Biochemist: Which surface of the target does this antibody Fv cover?

Structural biologist: It covers a patch of Saccharomyces cerevisiae LST7 made of a strand, neighboring loops and part of a helix. Every structure and binding outcome here is computed, not measured.

Biochemist: The target sequence is: MSSTVISLAHFCDKHGPRIISVTQSAEKGTLGEELLVPDYPTESYCESCLLQFPEESTRSMRCFIEDVPFITTQYSSIRYQLLNSIIKRAFSEETMIYDNMPFIFFDDLRGLNLVIGFKLYDENARGNERRYCFILTVDSRSHDDSMKMLSEHWNFIIGGFDKMIAYIKNIHKSEFLGKNKTVENNLETLNNNAFIGSYLRANKSKFGRNLVSLTDDKFLFVRIHKWNSFLLHTVMNENKLP

The starting Fv is: VH: QITLKESGPTLVKPTQTLTLTCTFSGFSLRTTGVAVSWIRQPPGKALEWLASIYWEDMTHNNPSLKSRLTVTKDTSKNQVVLTMTNMDPVDTATYYCARLQDDTYFDYWGQGTLVTVSS VL: DIQMTQSPSSLSTSVGDRVTITCRASQGISSYLAWYQQKPGKAPKLLIYDASSLQSGVASRFSGSGSGTDFTFTISSLQPEDVATYFCQQFYSWPRTFGQGTKLEIK

Backbone model:
Amino acid sequence: MSSTVISLAHFCDKHGPRIISVTQSAEKGTLGEELLVPDYPTESYCESCLLQFPEESTRSMRCFIEDVPFITTQYSSIRYQLLNSIIKRAFSEETMIYDNMPFIFFDDLRGLNLVIGFKLYDENARGNERRYCFILTVDSRSHDDSMKMLSEHWNFIIGGFDKMIAYIKNIHKSEFLGKNKTVENNLETLNNNAFIGSYLRANKSKFGRNLVSLTDDKFLFVRIHKWNSFLLHTVMNENKLP
Amino acid sequence: QITLKESGPTLVKPTQTLTLTCTFSGFSLRTTGVAVSWIRQPPGKALEWLASIYWEDMTHNNPSLKSRLTVTKDTSKNQVVLTMTNMDPVDTATYYCARLQDDTYFDYWGQGTLVTVSS
Amino acid sequence: DIQMTQSPSSLSTSVGDRVTITCRASQGISSYLAWYQQKPGKAPKLLIYDASSLQSGVASRFSGSGSGTDFTFTISSLQPEDVATYFCQQFYSWPRTFGQGTKLEIK
Repeated sequence: MSSTVISLAHFCDKHGPRIISVTQSAEKGTLGEELLVPDYPTESYCESCLLQFPEESTRSMRCFIEDVPFITTQYSSIRYQLLNSIIKRAFSEETMIYDNMPFIFFDDLRGLNLVIGFKLYDENARGNERRYCFILTVDSRSHDDSMKMLSEHWNFIIGGFDKMIAYIKNIHKSEFLGKNKTVENNLETLNNNAFIGSYLRANKSKFGRNLVSLTDDKFLFVRIHKWNSFLLHTVMNENKLP
Repeated sequence: QITLKESGPTLVKPTQTLTLTCTFSGFSLRTTGVAVSWIRQPPGKALEWLASIYWEDMTHNNPSLKSRLTVTKDTSKNQVVLTMTNMDPVDTATYYCARLQDDTYFDYWGQGTLVTVSS
Repeated sequence: DIQMTQSPSSLSTSVGDRVTITCRASQGISSYLAWYQQKPGKAPKLLIYDASSLQSGVASRFSGSGSGTDFTFTISSLQPEDVATYFCQQFYSWPRTFGQGTKLEIK
């Protein structure tokens, strides 16, 4: 079990802060099967909360980088309670302004957390916005290593999250503009959002939407999994000094 | 280095069963979204996907050939086996195995093996 | 099944010329399209994925564009080694289906 994880979370209109995905590593040379969650109940999850992979029965993803397994899943019994506490604090922080500006908080039990928040337009959401964040969590068991790792990798981690957020925002913008040929400046104001929302509301579902729906990219979480696995591997590998 | 190589008979009589083996190296089927796939190409014609198999033995078979195709794997040997029943001269083609990446497209291909179906 | 229709079926042109090949899907496939090059007697080689992304190690003269149902593959300046058959493939749904191919020759 890796002490460092990357999470994607959102603020659900119905459920509050929720983990969408968590990416973790297992010990080099193993298959990491204890981290795979091939089946878990989803009947209580709303659409906006769900992690979706291209094959509908898939609940977890695994890849290998230099014989280290990396797993992305939503329902991790080992870390779920810890991560729920972390995301509740992240979304309650008054300094999170959802503009790609990072912030850090430390918790004696839950470790060092680096957070970047962002927003996407969604006419089905309260206020026509969905709030998200990426979180790097370094477990408190390695206090000195946590501080050193973050300071040495700050620009790399922030740059990595920024690239993924920019990707998500760009394909979300393309999907929205592709369905609506109205000028791009309509995305930036409440009156324009109300215009788009009222026009589309007559023809659209009232259910909250997940990131796959918002981007029209059924491979989105595959891309997130691979990118987060790469980020974790790079950070962990550079901290393994003899 | 990722490699795939097809092996099996090059001549099959009508009504017989074709069995082809794909031996692969340099990647793991345990990576999610990775599959070993069979694709054929009749001489001068378009490519036709036949079947794909994943680590958990989930498969996709081309519905136009569904009852004729079986795909299995032997992970201890890094092998995938295609079985195709009731061969007909129209099944004459070059048969490729290829890696499906991320449930998307085929990024690595074997060299192919020509299978001729004739009496 | 999603049918992929390519145009033209063959093309003969000169070194240095711009080459354009089109691929049309029988239904919307978003950007889930790949382009392959197949030289005579060889296996296909992936050139472009996600309609417009260039595969690692592929020359920059190759490009792709489009979404939905209409896609375009372009060679900006034809080279002698580009003599091949080119075809598209959708990965929107199962079964994966391929275009009929466009045979490219040099005059």

Numbering runs sequentially along each chain; binder residues carry VH or VL, and the rest are LST7's. The first mutant is VH T32D. That threonine rests against Met61 and hydrogen-bonds to the Arg62 backbone. Would this mutant bind better than the start?

Structural biologist: Probably not; it is predicted to fall far short. No reliable binding pose emerges, perhaps because burying a charge against the strand is costly.

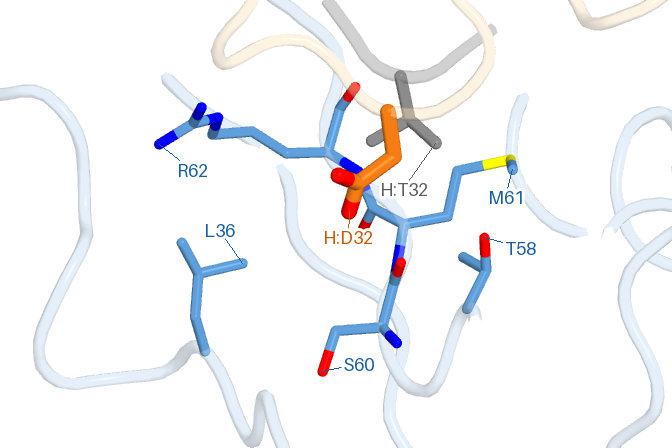
VH T32D near Met61 and Arg62, with the old side chain gray, the new one orange and target residues blue. Here and below, any dashes link polar atoms that lie close in one sampled model; the text counts only contacts that most of the models share.

Biochemist: Do VL S30D and Y92Q hurt or help? The serine grazes Asp216, and the tyrosine's backbone hydrogen-bonds to Lys218.

Structural biologist: They hurt predicted binding badly, leaving the Fv's placement uncertain. Repulsion from Asp216 or loss of the aromatic ring could be responsible.

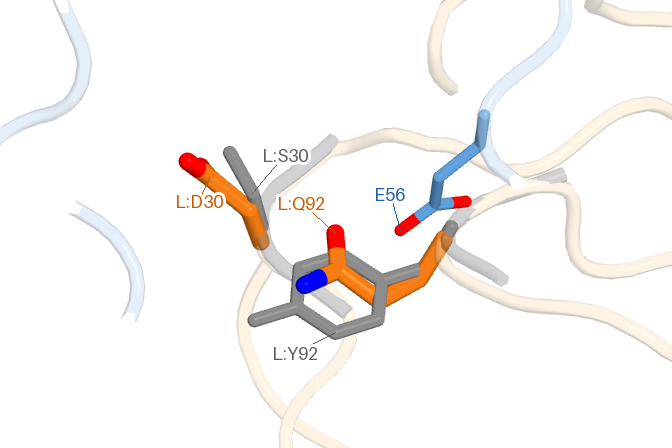
VL S30D and Y92Q with Glu56, the old binder overlaid on the new pose.

Biochemist: Take VL S30N with D50E. The serine again brushes Asp216, and the aspartate forms a salt bridge with Arg223. True or false: binding changes very little.

Structural biologist: False; predicted binding improves, and this becomes the baseline. VL Asn30 hydrogen-bonds to the Asp216 backbone, while VL Glu50 keeps the bridge despite lying near Asp217. The added bond or the longer reach may explain the gain.

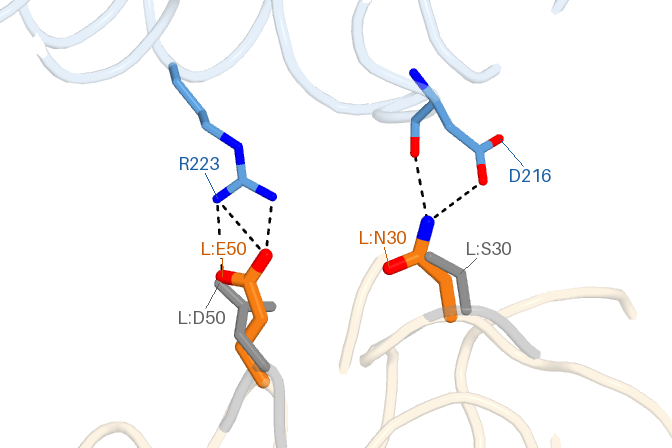
VL S30N and D50E with Asp216 and Arg223.

Biochemist: VL E50D shortens that partner of Arg223 again, and VL W94M replaces a tryptophan with no consistent target contact. Would the pair beat the baseline?

Structural biologist: Probably not; modelled binding is far worse, with no dependable pose. The shorter acid may bridge less well, or the tryptophan may support its loop.

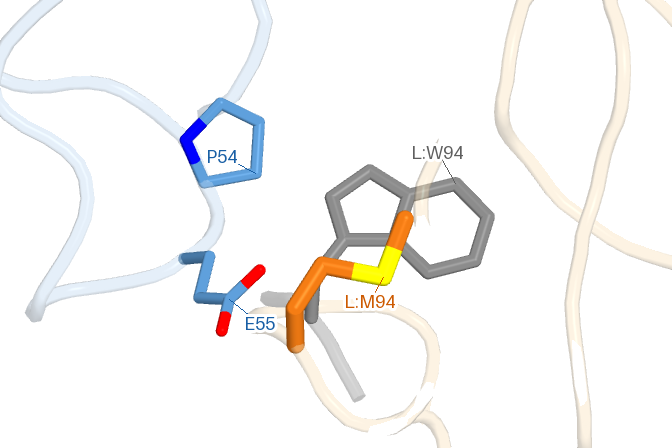
VL W94M with Pro54 and Glu55, the old binder overlaid on the new pose.

Biochemist: Does VH Y54S hurt or help? That tyrosine has no stable contact with LST7.

Structural biologist: It hurts greatly in the prediction, and the docking becomes uncertain. The contacts don't explain this; the ring might brace its own loop.

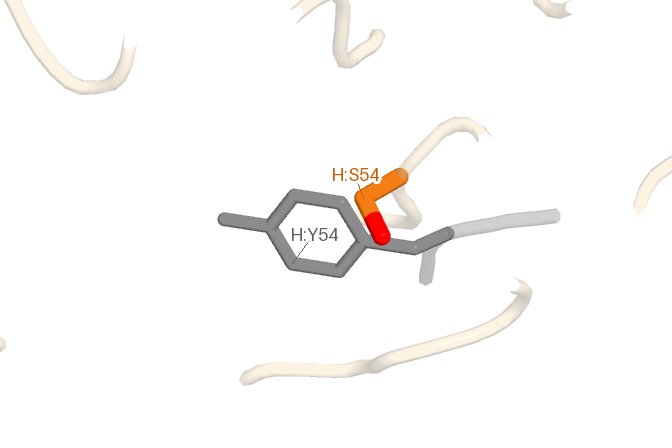
VH Y54S, with no target residue close enough to draw.

Biochemist: Now VL E50D comes with VL Y92L, at the Arg223 bridge and the backbone bond to Lys218. True or false: little changes.

Structural biologist: False; predicted binding deteriorates sharply, without a trustworthy pose. Both mutants restoring VL Asp50 fare badly, which suggests glutamate suits the site, though each carries a second mutation.

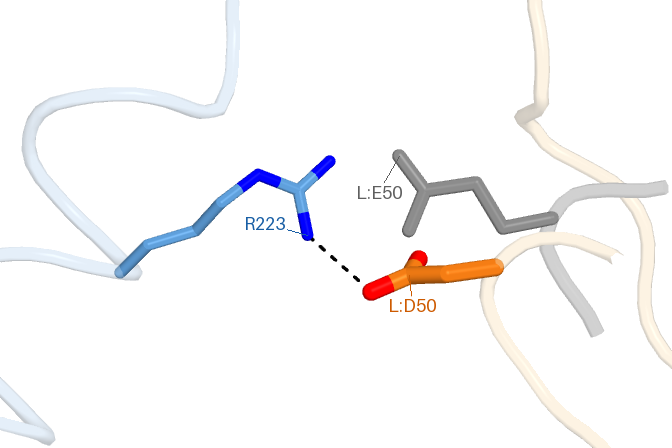
VL E50D with Arg223.

Biochemist: VH W55M replaces a tryptophan that only skims Arg62. Would it outdo the baseline?

Structural biologist: Probably not; it is expected to bind far worse, and no convincing complex forms. So slight a contact hardly explains that, but the bulky ring may hold neighboring loops in shape.

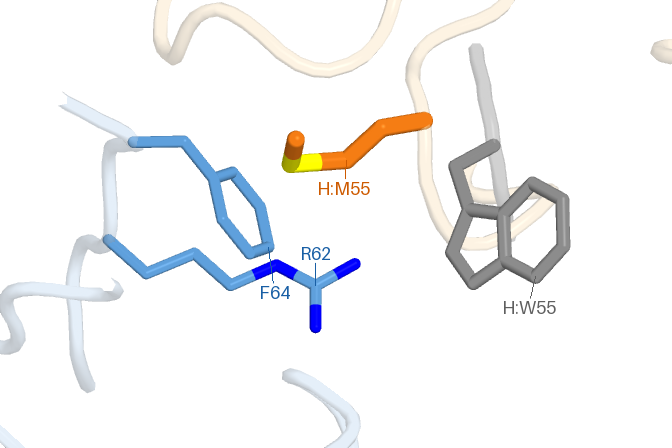
VH W55M with Arg62 and Phe64.

Biochemist: Do VH M58K and D103Y hurt or help? The methionine leans on Glu55, and the aspartate sits near that same acid.

Structural biologist: They help predicted binding, and both join the baseline. VH Lys58 forms a salt bridge with Glu55. VH Tyr103 nestles among Pro54, Glu55, Met61, Phe219 and Val222 and hydrogen-bonds to Thr58, while VL Trp94 gains a bond to Glu55. Replacing repulsion with attraction and covering nonpolar surface could both contribute.

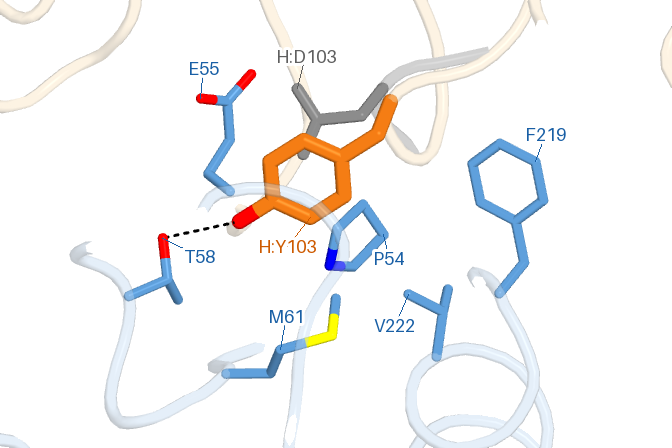
VH D103Y with Pro54, Glu55, Thr58, Met61, Phe219 and Val222.

Biochemist: Next is VH T32G with VL E50Q. The threonine contacts Met61 and Arg62, and the glutamate pairs with Arg223. True or false: binding hardly moves.

Structural biologist: True, as modelled, so the baseline stays. Glycine loses the packing but keeps the backbone-to-backbone bond with Arg62, and glutamine hydrogen-bonds to Arg223. New contacts, VH Arg30 with Asp67 and VH Tyr54 with Glu55, may offset the losses.

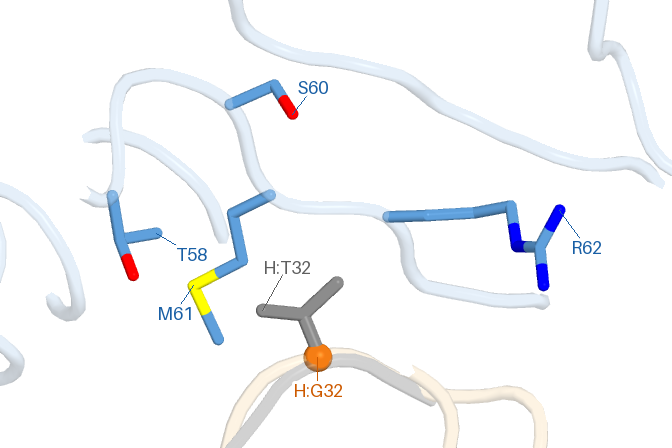
VH T32G with Thr58, Ser60, Met61 and Arg62.

Biochemist: Would VH T31A with VL Y32F beat the baseline? The threonine touches Cys63; the tyrosine hydrogen-bonds to Asp217 and the Lys218 backbone and lies against Lys218 and Phe219.

Structural biologist: Probably not; they are predicted to be about even, and neither mutation is kept. Alanine touches Phe64, while phenylalanine loses the hydrogen bonds but rests on Asp217 and Phe219. The ring may matter more than its hydroxyl.

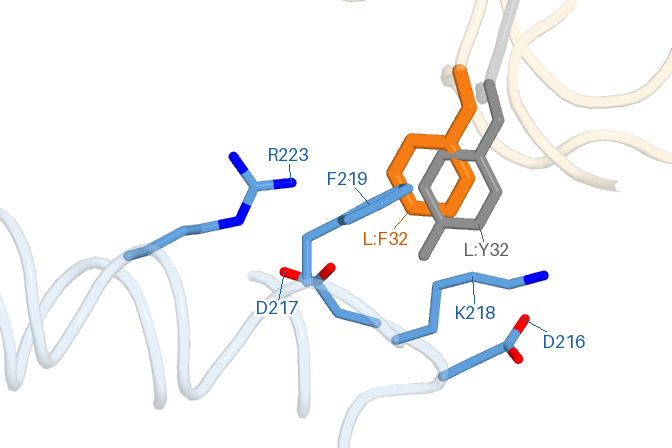
VL Y32F with Asp217, Lys218 and Phe219.

Biochemist: Do VH T32N and K58R hurt or help? They replace the threonine against Met61 and Arg62 and the lysine bridging to Glu55.

Structural biologist: Neither, by prediction, so the baseline holds. Asparagine stays against Met61 and bonds to the Ser60 and Arg62 backbones. Arginine lies along Glu55, exchanging the salt bridge for hydrogen bonds to Ser57 and Thr58, apparently an even trade.

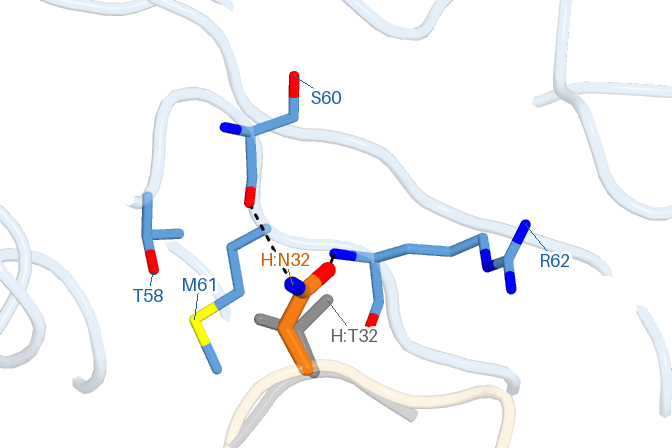
VH T32N with Ser60, Met61 and Arg62.

Biochemist: VH T32S alters that same strand contact, and VH H60R replaces a histidine that touches and hydrogen-bonds to Glu55. True or false: together they make little difference.

Structural biologist: False; computed binding improves, and both carry forward. Serine preserves the threonine's contacts, and arginine makes a salt bridge with Glu55. VH Tyr54 also bonds to Glu55, and VH Trp55 settles against Arg62. The added charge pair is a plausible cause, though serine's share can't be separated.

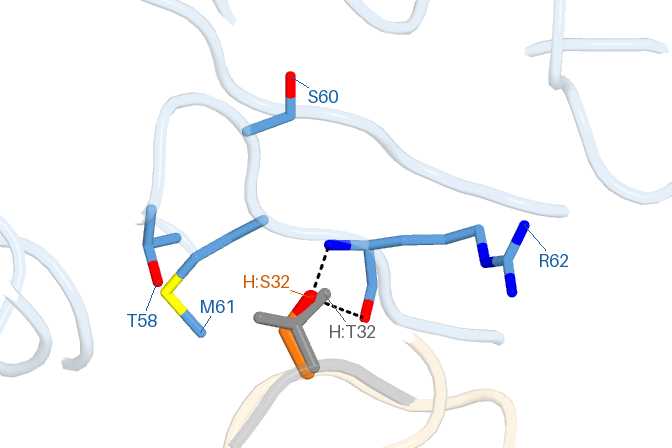
VH T32S with Ser60, Met61 and Arg62.

Biochemist: Consider VH D102I with VL Y32W. The aspartate touches Val222 and bridges to Lys226; the tyrosine engages Asp217, Lys218 and Phe219. Would this mutant bind better?

Structural biologist: Probably not; the prediction puts it far behind. Isoleucine meets Met61 and Val222, and tryptophan meets Asp217, Phe219 and Arg223, but their predecessors' salt bridge and hydrogen bonds vanish. Since phenylalanine seems tolerated without those hydrogen bonds, the lost bridge or tryptophan's bulk is the likelier cause.

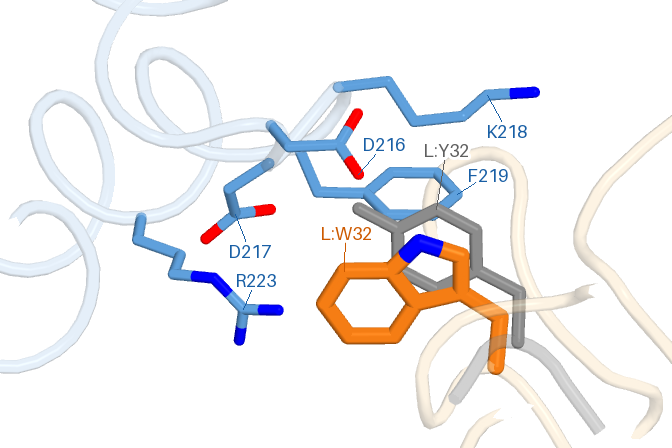
VL Y32W with Asp217, Lys218, Phe219 and Arg223.

Biochemist: Do VH Y54K and VL Y92E hurt or help? The first tyrosine now touches and hydrogen-bonds to Glu55; the second lies against Lys218 and bonds to it through its own backbone.

Structural biologist: They hurt predicted binding. Each new residue forms a salt bridge with its respective partner, but VH Arg60 loses its bridge to Glu55, and VH Trp55 its packing against Arg62. A third positive charge may crowd Glu55, or the rings may be worth more than the charge pairs.

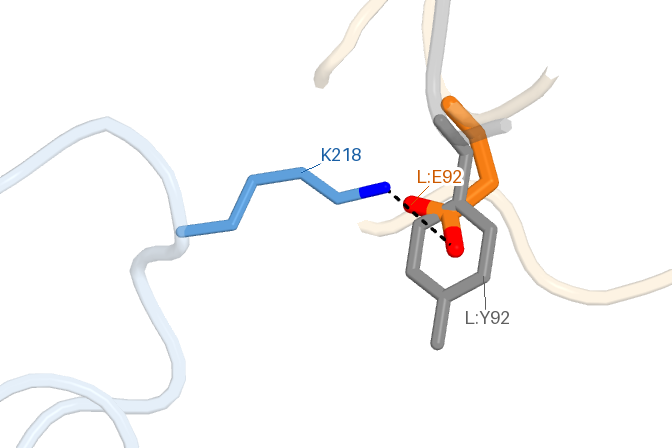
VL Y92E with Lys218.

Biochemist: Which design comes out best overall?

Structural biologist: The one carrying VH T32S, M58K, H60R and D103Y with VL S30N and D50E, predicted to bind far better than the start. Its sequence is: VH: QITLKESGPTLVKPTQTLTLTCTFSGFSLRTSGVAVSWIRQPPGKALEWLASIYWEDKTRNNPSLKSRLTVTKDTSKNQVVLTMTNMDPVDTATYYCARLQDYTYFDYWGQGTLVTVSS VL: DIQMTQSPSSLSTSVGDRVTITCRASQGINSYLAWYQQKPGKAPKLLIYEASSLQSGVASRFSGSGSGTDFTFTISSLQPEDVATYFCQQFYSWPRTFGQGTKLEIK

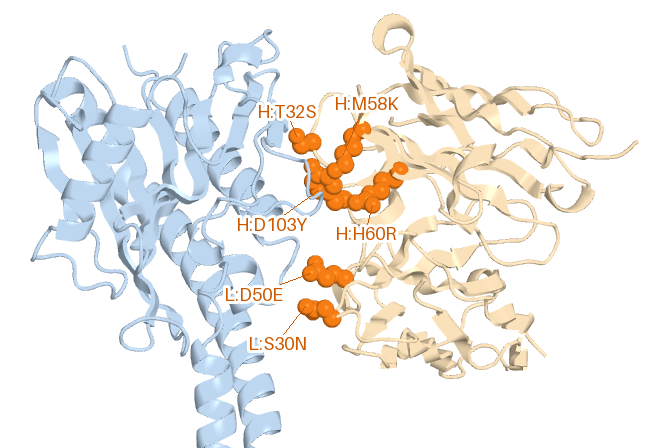
The final complex, with LST7 pale blue, the Fv pale orange and side chains that differ from the start as orange spheres.

Biochemist: So what does LST7 want from a binder?

Structural biologist: The predictions favor positive side chains at VH 58 and 60 around Glu55, and tyrosine at VH 103 over Met61, Phe219 and Val222. They favor acids at VH 102 and VL 50 facing Lys226 and Arg223, although glutamine appears acceptable at the latter. A small, uncharged VH 32 suits the Arg62 backbone, asparagine at VL 30 suits Asp216, and tyrosine or phenylalanine at VL 32 suits Phe219. Most of these preferences are inferred from paired mutations.

The single mutants argue against aspartate at VH 32 and against removing the rings of VH Tyr54 and Trp55, even when they make little contact. Less certainly, the predictions discourage replacing VL Tyr92 or Trp94, enlarging VL 32, and trading aromatic rings for extra salt bridges.